Minibinder design against a Bifidobacterium longum AAA superfamily ATPase

Target sequence: MEGVYERHIKPVLHDFAGKPFEGLCREWMWRESAAGRLPFRARAVGRWWDRQDEIDVMAVDNASDAAIVGEGKFRNAPVDRSVLNLLRDRAARTGIGQRTYLLFSLGGFDQSLIDDAAASQSDVQLVGIDELFHE

Starting binder sequence: MREAENLEELLEIFDEPVIIVELIFPNGEVAPVILTKDPDTGDFSGFLLPFKPDGSLDYTLEEILKAKAIVYD

The predicted pose of the binder on its target:
């Protein structure tokens, strides 16, 4: 018998397969902002870039002195610490001093990231399949 | 109104610390970008935003740099 997963989650996964992963992450950020579950209410969500590199998803507050920066992986392999380390390096170039990091993954996360995200006052949040499609 | 054949040309000449630029991609899609230039180093960055709430931002850096650029005064 189909359960809650098949009725509510599986159809959303089909829609996910038809959209760029970056857009899904932006939609997640807007929903969480509206629900008051982000460190600040986002005023803009977009893609940041310079000559060297880019940040897939970035949300800024009204004064642009705080940012939420995100990196997403559209693959089955778990996201590891190297993805976070690279995102931190890229985000430092934005010049914004107060930063929260989001890692979006279809393939889960390695244990060291899970431990980091669970720590008190962590600046890292992990967003998996369940979180991306949670209404 | 300032116009450049591609964004890369505009990046070399703009002298404002912050400007808003409309990008026009070869597929006809339009997206605004907020350009920032560090006054001390001359380094720049861009914050590309969707023109429509559900608009795509699935462009490579090369595609962004080659998009036609318009600045409205």
């Amino acid at each position: 018998m189909e359960g809650v997963y098949e009725r509510h989650i599986k159809p959303v996964l089909h829609d996910f397969a038809g959209k760029p992963f970056e857009g899904l992450c932006r939609e997640w950020m807007w929903r969480e902002s509206a629900a008051g579950r982000l460190p600040f209410r986002a005023r803009a969500v977009g893609r940041w870039w310079d000559r060297q590199d880019e940040i897939d998803v970035m949300a800024v507050d009204n004064a642009s002195d705080a940012a939420i920066v995100g990196e997403g992986k559209f693959r089955n392999a778990p996201v590891d610490r190297s993805v976070l380390n690279l995102l931190r390096d890229r985000a430092a170039r934005t010049g914004i001093g107060q930063r929260t990091y989001l890692l979006f993954s279809l393939g889960g996360f390695d244990q060291s990231l899970i431990d980091d995200a669970a720590a008190s006052q962590s600046d890292v949040q992990l967003v998996g399949i369940d979180e991306l499609f949670h209404e | 109104m300032r116009e450049a054949e591609n964004l890369e040309e505009l990046l070399e000449i703009f002298d404002e610390p912050v400007i808003i630029v409309e990008l026009i991609f070869p597929n006809g899609e339009v997206a605004p970008v907020i350009l920032t230039k560090d006054p001390d180093t001359g380094d720049f960055s861009g914050f590309l935003l969707p023109f429509k709430p559900d608009g795509s931002l699935d462009y490579t850096l090369e595609e962004i740099l080659k998009a036609k650029a318009i600045v409205y005064d």

The site on the target, a Bifidobacterium longum AAA superfamily ATPase (possibly a single domain of it), centres on the strand from Arg43 to Asp50. The 73-residue binder lays its fourth strand alongside, with backbone hydrogen bonds from binder Gly46 to target Trp49 and from binder Leu48 to target Arg47. Binder Phe47 covers a target patch that includes Trp48, Met58 and Val60. Binder Leu7, Leu11, Val33, Leu35, Phe44, Leu61, Ile64 and Leu65 surround target Trp49, and a binder loop reaches target Arg26 on a nearby helix.

All structures and binding outcomes here are computed predictions, not measurements. Changes are made in the binder, each time to the working design, meaning the best one so far.

Design 1. Given G46F, the model expects greatly diminished binding. Binder Gly46 pairs with the backbone of target Trp49, but with phenylalanine here the binder cannot be placed reliably. A rigid ring probably does not fit where the strands meet beside the tryptophan. Glycine stays.

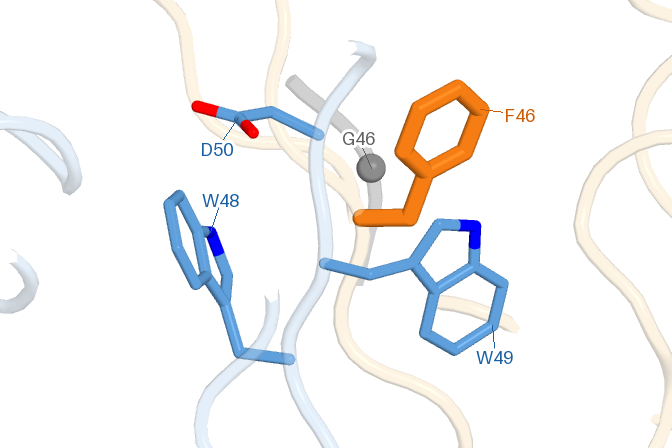
G46F with target Trp48, Trp49 and Asp50, showing the old side chain in gray, the new one in orange and target residues in blue. Here and below, any dashes link polar atoms that lie close in one sampled model; only those that persist from model to model count as bonds in the text.

Design 2. With L35R+G46S in place, the binder is predicted to fall far short of the working design. Binder Leu35 and Gly46 both meet target Trp49 beforehand, and no dependable complex emerges afterwards. A charge in this nonpolar pocket or crowding by serine could be responsible, but the two are not tested separately. Both are dropped.

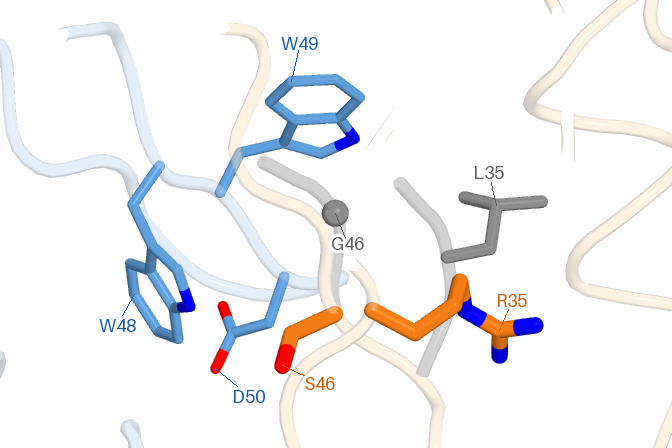
L35R+G46S with target Trp48, Trp49 and Asp50.

Design 3. Predicted affinity with L49Y is improved. Binder Leu49 only grazes target Ala44, Val45 and Gly46, whereas tyrosine rests against Ala44, suggesting that a broad ring covers this small side chain better. Binder Leu48 and Leu57 also gain packing against target Arg47, and binder Pro53 against target Trp30, while binder Val33 leaves target Trp49. L49Y enters the working design.

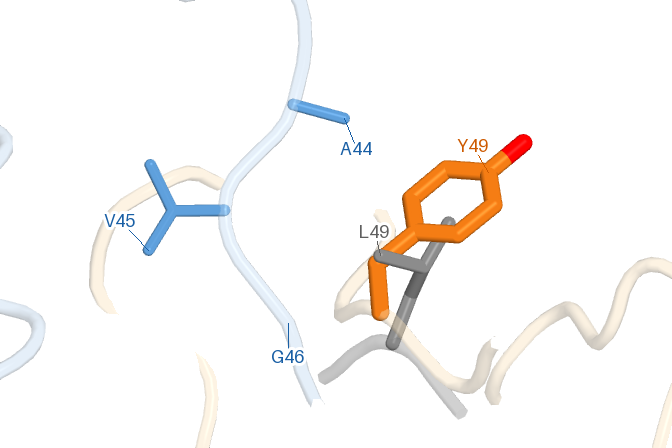
L49Y with target Ala44, Val45 and Gly46.

Design 4. Upon L61M, the complex is expected to form more readily. Methionine keeps the leucine's contact with target Trp49 and also reaches target Glu54, although binder Ile64 loses touch with the tryptophan. The longer, flexible chain seems better able to span both target residues. L61M is carried forward.

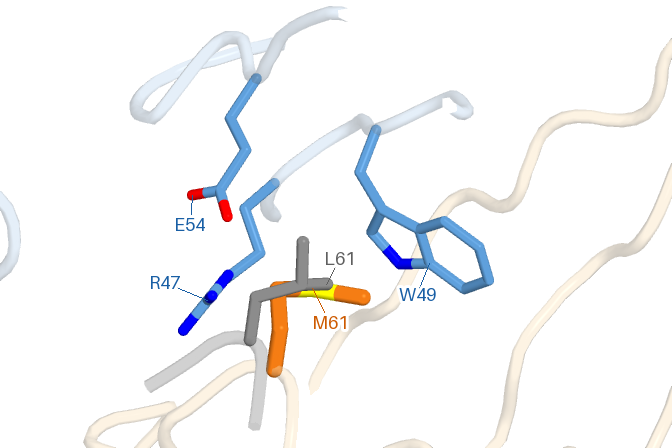
L61M with target Arg47, Trp49 and Glu54.

Design 5. Given L11F, the model expects much weaker binding. Binder Leu11, in the first helix, lies against target Trp49, and the phenylalanine variant has no trustworthy bound arrangement. Both side chains are nonpolar, so the ring's size or shape is the likely obstacle. The change is discarded.

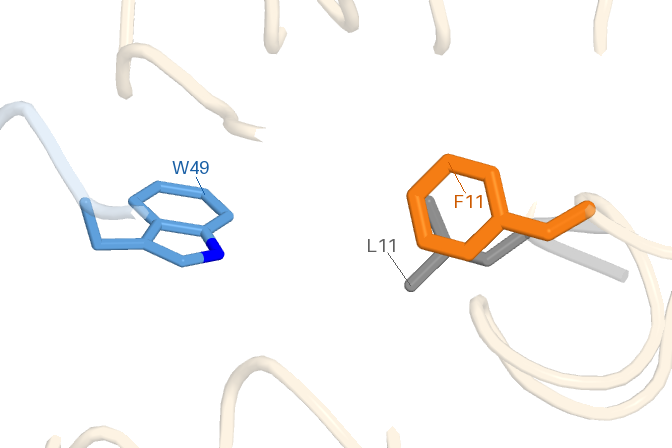
L11F with target Trp49.

Design 6. With F47Y in place, the binder is predicted to underperform the working design by a wide margin. Binder Phe47 contacts target Ala44, Gly46, Arg47, Trp48, Met58 and Val60, whereas the tyrosine variant finds no convincing placement. The only addition is a hydroxyl, which presumably lacks room or a hydrogen-bond partner in this largely nonpolar patch. Phenylalanine stays.

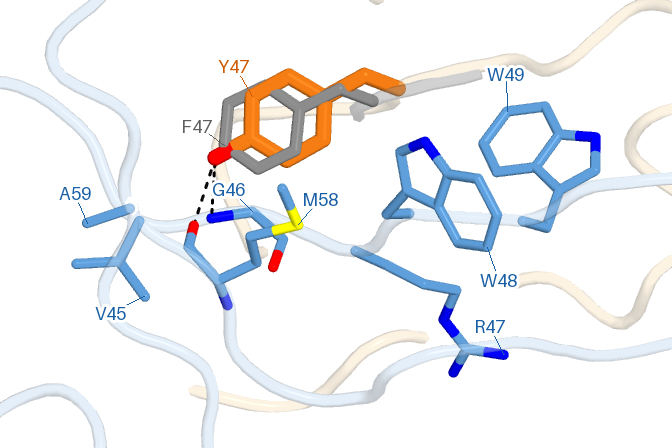
F47Y with target Val45, Gly46, Arg47, Trp48, Trp49, Met58 and Ala59.

Design 7. Predicted affinity with P50W is severely compromised. Binder Pro50 only brushes target Val45, while tryptophan pairs with its backbone and contacts target Arg26, Val45, Gly46 and Arg47. Binder Glu12 gains a salt bridge to target Arg51. Around target Trp49, binder Val33 and Leu48 replace Leu35 and Phe44, and binder Phe47 leaves target Ala44. The bulky ring may gain its contacts by shifting the whole binder into a poorer fit. It is not kept.

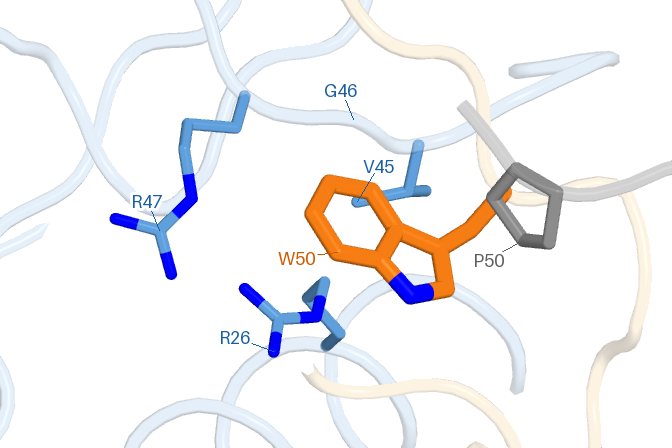
P50W with target Arg26, Val45, Gly46 and Arg47.

Design 8. Upon S45Y, the complex is expected to form far less readily. Tyrosine touches target Trp48 and Asp50 just as serine does, and the only loss is the packing of binder Leu48 against target Arg47. The contacts do not explain so large a drop. Serine stays.

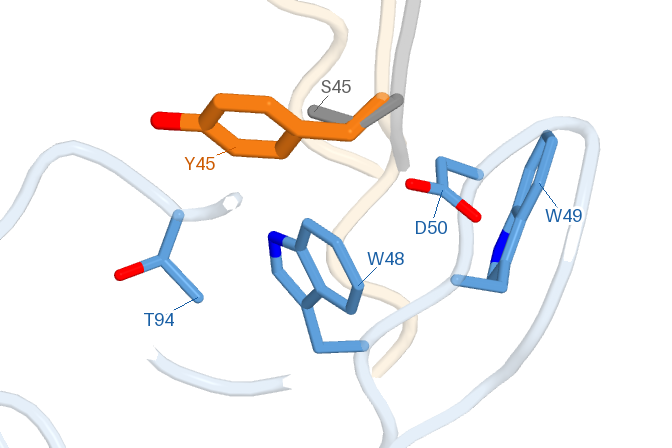
S45Y with target Trp48, Trp49, Asp50 and Thr94.

Design 9. Given L48W, the model expects sharply diminished binding. The backbone bond to target Arg47 survives, but the side chain's packing moves from that arginine to target Trp49. Binder Leu35 and Phe44 lose target Trp49, and binder Leu57 its packing against target Arg26. Gains elsewhere, including a salt bridge from binder Asp58 to target Arg26, do not offset what looks like a crowded pocket. Leucine stays.

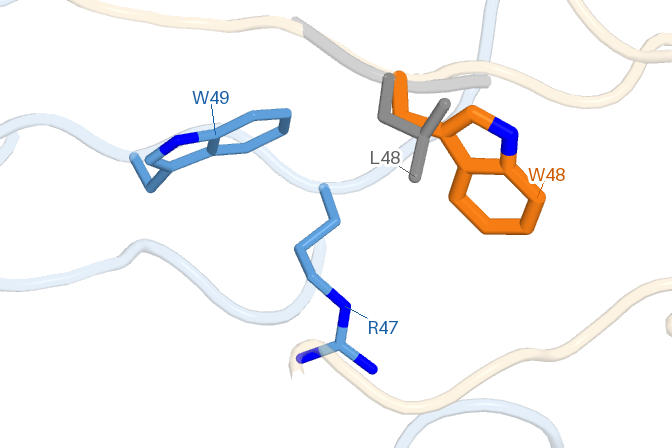
L48W with target Arg47 and Trp49.

Design 10. With L35M+G46M in place, the binder is predicted to underperform the working design. Binder Met46 keeps the backbone bond to target Trp49 and adds packing against it, but binder Met35 loses the leucine's contact. Binder Leu7 and Phe44 also leave the tryptophan as Leu48 and Ile64 move in. The rearranged pocket apparently fits less well, though neither change can be blamed alone. Both are dropped.

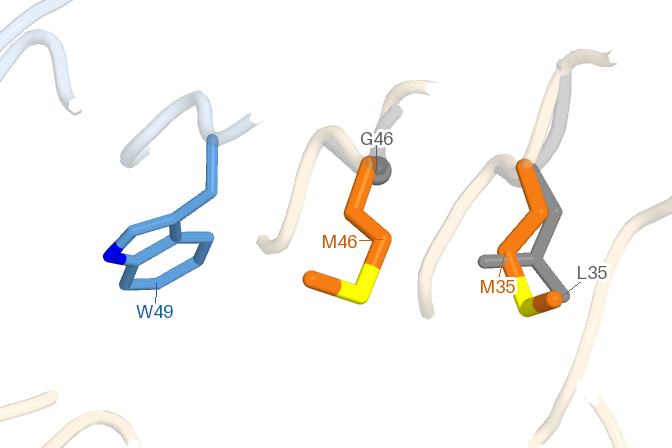
L35M+G46M with target Trp49.

Design 11. Predicted affinity with P50S+F51E is greatly improved. Binder Ser50, which has the amide hydrogen that proline lacks, turns a glancing contact with target Val45 into a backbone hydrogen bond. Binder Glu51 forms a salt bridge with target Arg43, where Phe51 had no lasting partner. Binder Asp58 also pairs with target Arg26, while binder Phe47 loses target Ala44 and binder Pro53 its hydrogen bond to target Trp30. Longer strand pairing and matched charges may both contribute, and the changes are carried forward together.

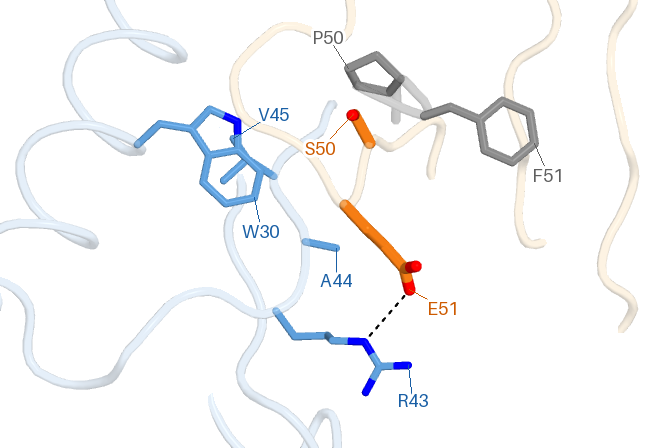
P50S+F51E with target Trp30, Arg43, Ala44 and Val45.

Design 12. Upon D54G+D58N, the complex is expected to form about as readily as before. Binder Gly54 gains a backbone hydrogen bond to target Glu27, where Asp54 had no stable contact. Binder Asn58 stays against target Pro20 but trades the salt bridge with target Arg26 for a hydrogen bond. The effects may cancel, or both may be small. Neither change is kept.

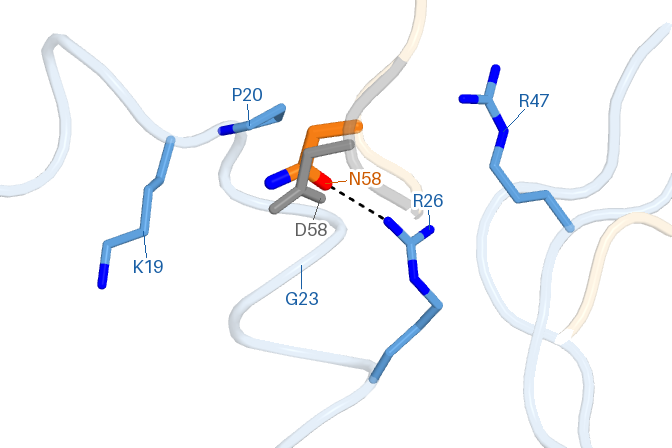
D58N with target Lys19, Pro20, Gly23, Arg26 and Arg47.

Design 13. Given K52E, the model expects essentially unaltered binding. Lysine and glutamate both merely skim target Trp30, so the charge of this binder loop residue seems to matter little. The working design keeps lysine.

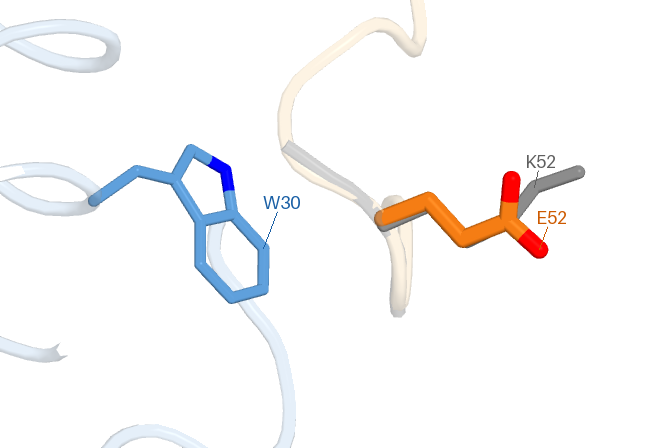
K52E with target Trp30.

Design 14. With S50F in place, the binder is predicted to fall behind the working design. The backbone bond to target Val45 remains, but binder Leu57 loses its packing against target Arg26 and Gly46 and its hydrogen bond to target Arg47. Together with P50W, this suggests that a large ring here disturbs other contacts even when the strands pair. Serine stays.

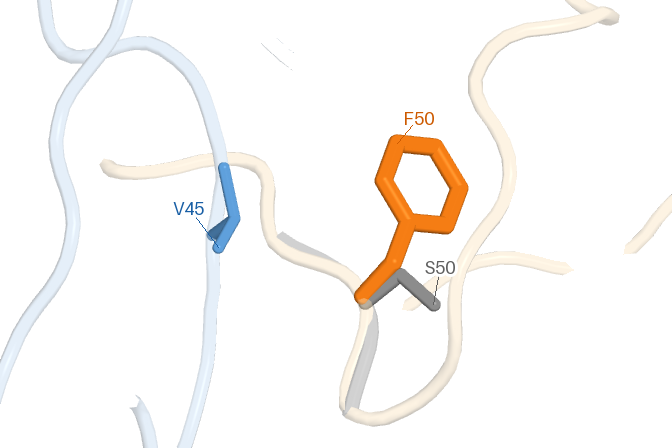
S50F with target Val45.

Design 15. Predicted affinity with L11Q is improved. Glutamine replaces the leucine's nonpolar contact with target Trp49 by a hydrogen bond, plausibly to the ring NH, which neither a leucine nor a phenylalanine side chain can offer. Binder Glu12 gains a salt bridge to target Arg51, and binder Ile64 meets target Arg47 as binder Leu57 loses its hydrogen bond there. L11Q joins the working design.

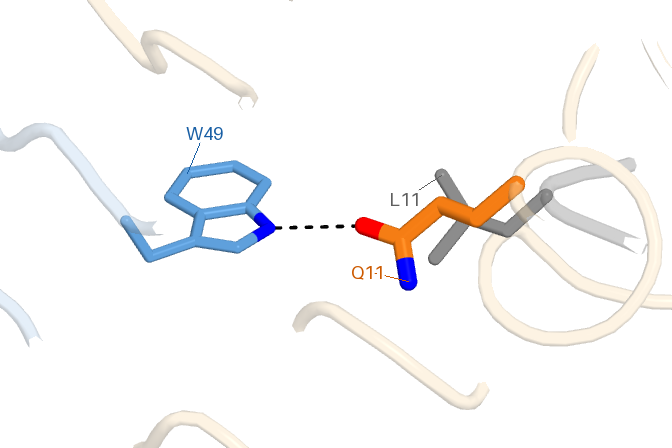
L11Q with target Trp49.

Design 16. Upon I64E, the complex is expected to form far less readily. Binder Ile64 lies against target Arg47 and Trp49, and glutamate makes a salt bridge to the first and a hydrogen bond to the second. However, binder Gln11 and Leu7 lose the tryptophan, even as Leu35 and Leu65 reach it, and the bridge from binder Glu12 to target Arg51 breaks. Glutamate may displace the glutamine while paying a cost for partly burying its charge. Isoleucine stays.

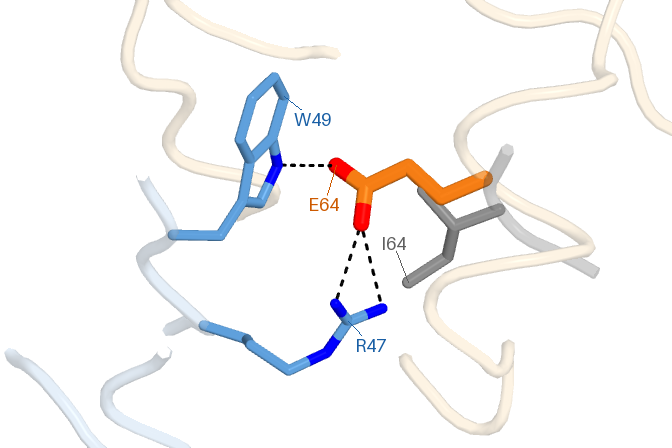
I64E with target Arg47 and Trp49.

The best overall is design 15, which carries L11Q+L49Y+P50S+F51E+L61M. It is predicted to bind far better than the starting binder, and its interface is modelled with confidence.

Final binder sequence: MREAENLEELQEIFDEPVIIVELIFPNGEVAPVILTKDPDTGDFSGFLYSEKPDGSLDYTMEEILKAKAIVYD

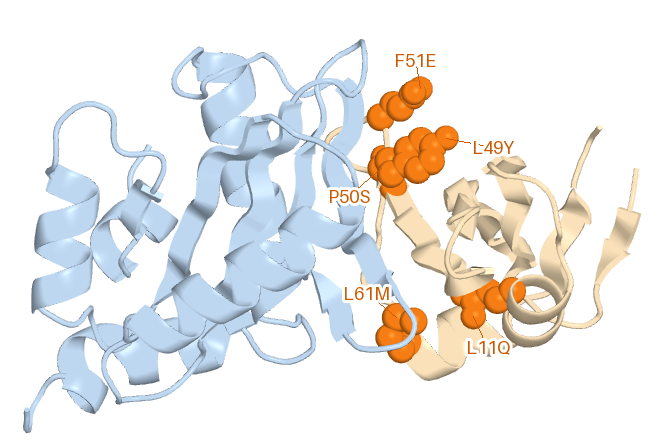
The whole final complex, with the target in pale blue, the binder in pale orange and side chains that differ from the start as orange spheres.

The predictions favor a binder strand that pairs with target Trp49, Arg47 and Val45 through binder positions 46, 48 and 50, with glycine, leucine and serine the preferred residues among those tried. Between them, binder position 47 suits phenylalanine over target Met58 and Val60, and position 49 suits tyrosine over target Ala44.

Around target Trp49, they favor a mostly aliphatic pocket of binder Leu7, Val33, Leu48, Met61 and Ile64, with Gln11 as a neutral hydrogen-bond partner. At the edges, the acidic binder residues Glu12, Glu51 and Asp58 meet target Arg51, Arg43 and Arg26, although none of these pairs is tested alone and the last appears replaceable.

The predictions disfavor aromatic rings at binder positions 11, 45, 46, 48 and 50, a ring hydroxyl at 47 and a negative charge at 64. Extra contacts are no guarantee of better predicted binding, especially when they disturb the pocket around target Trp49.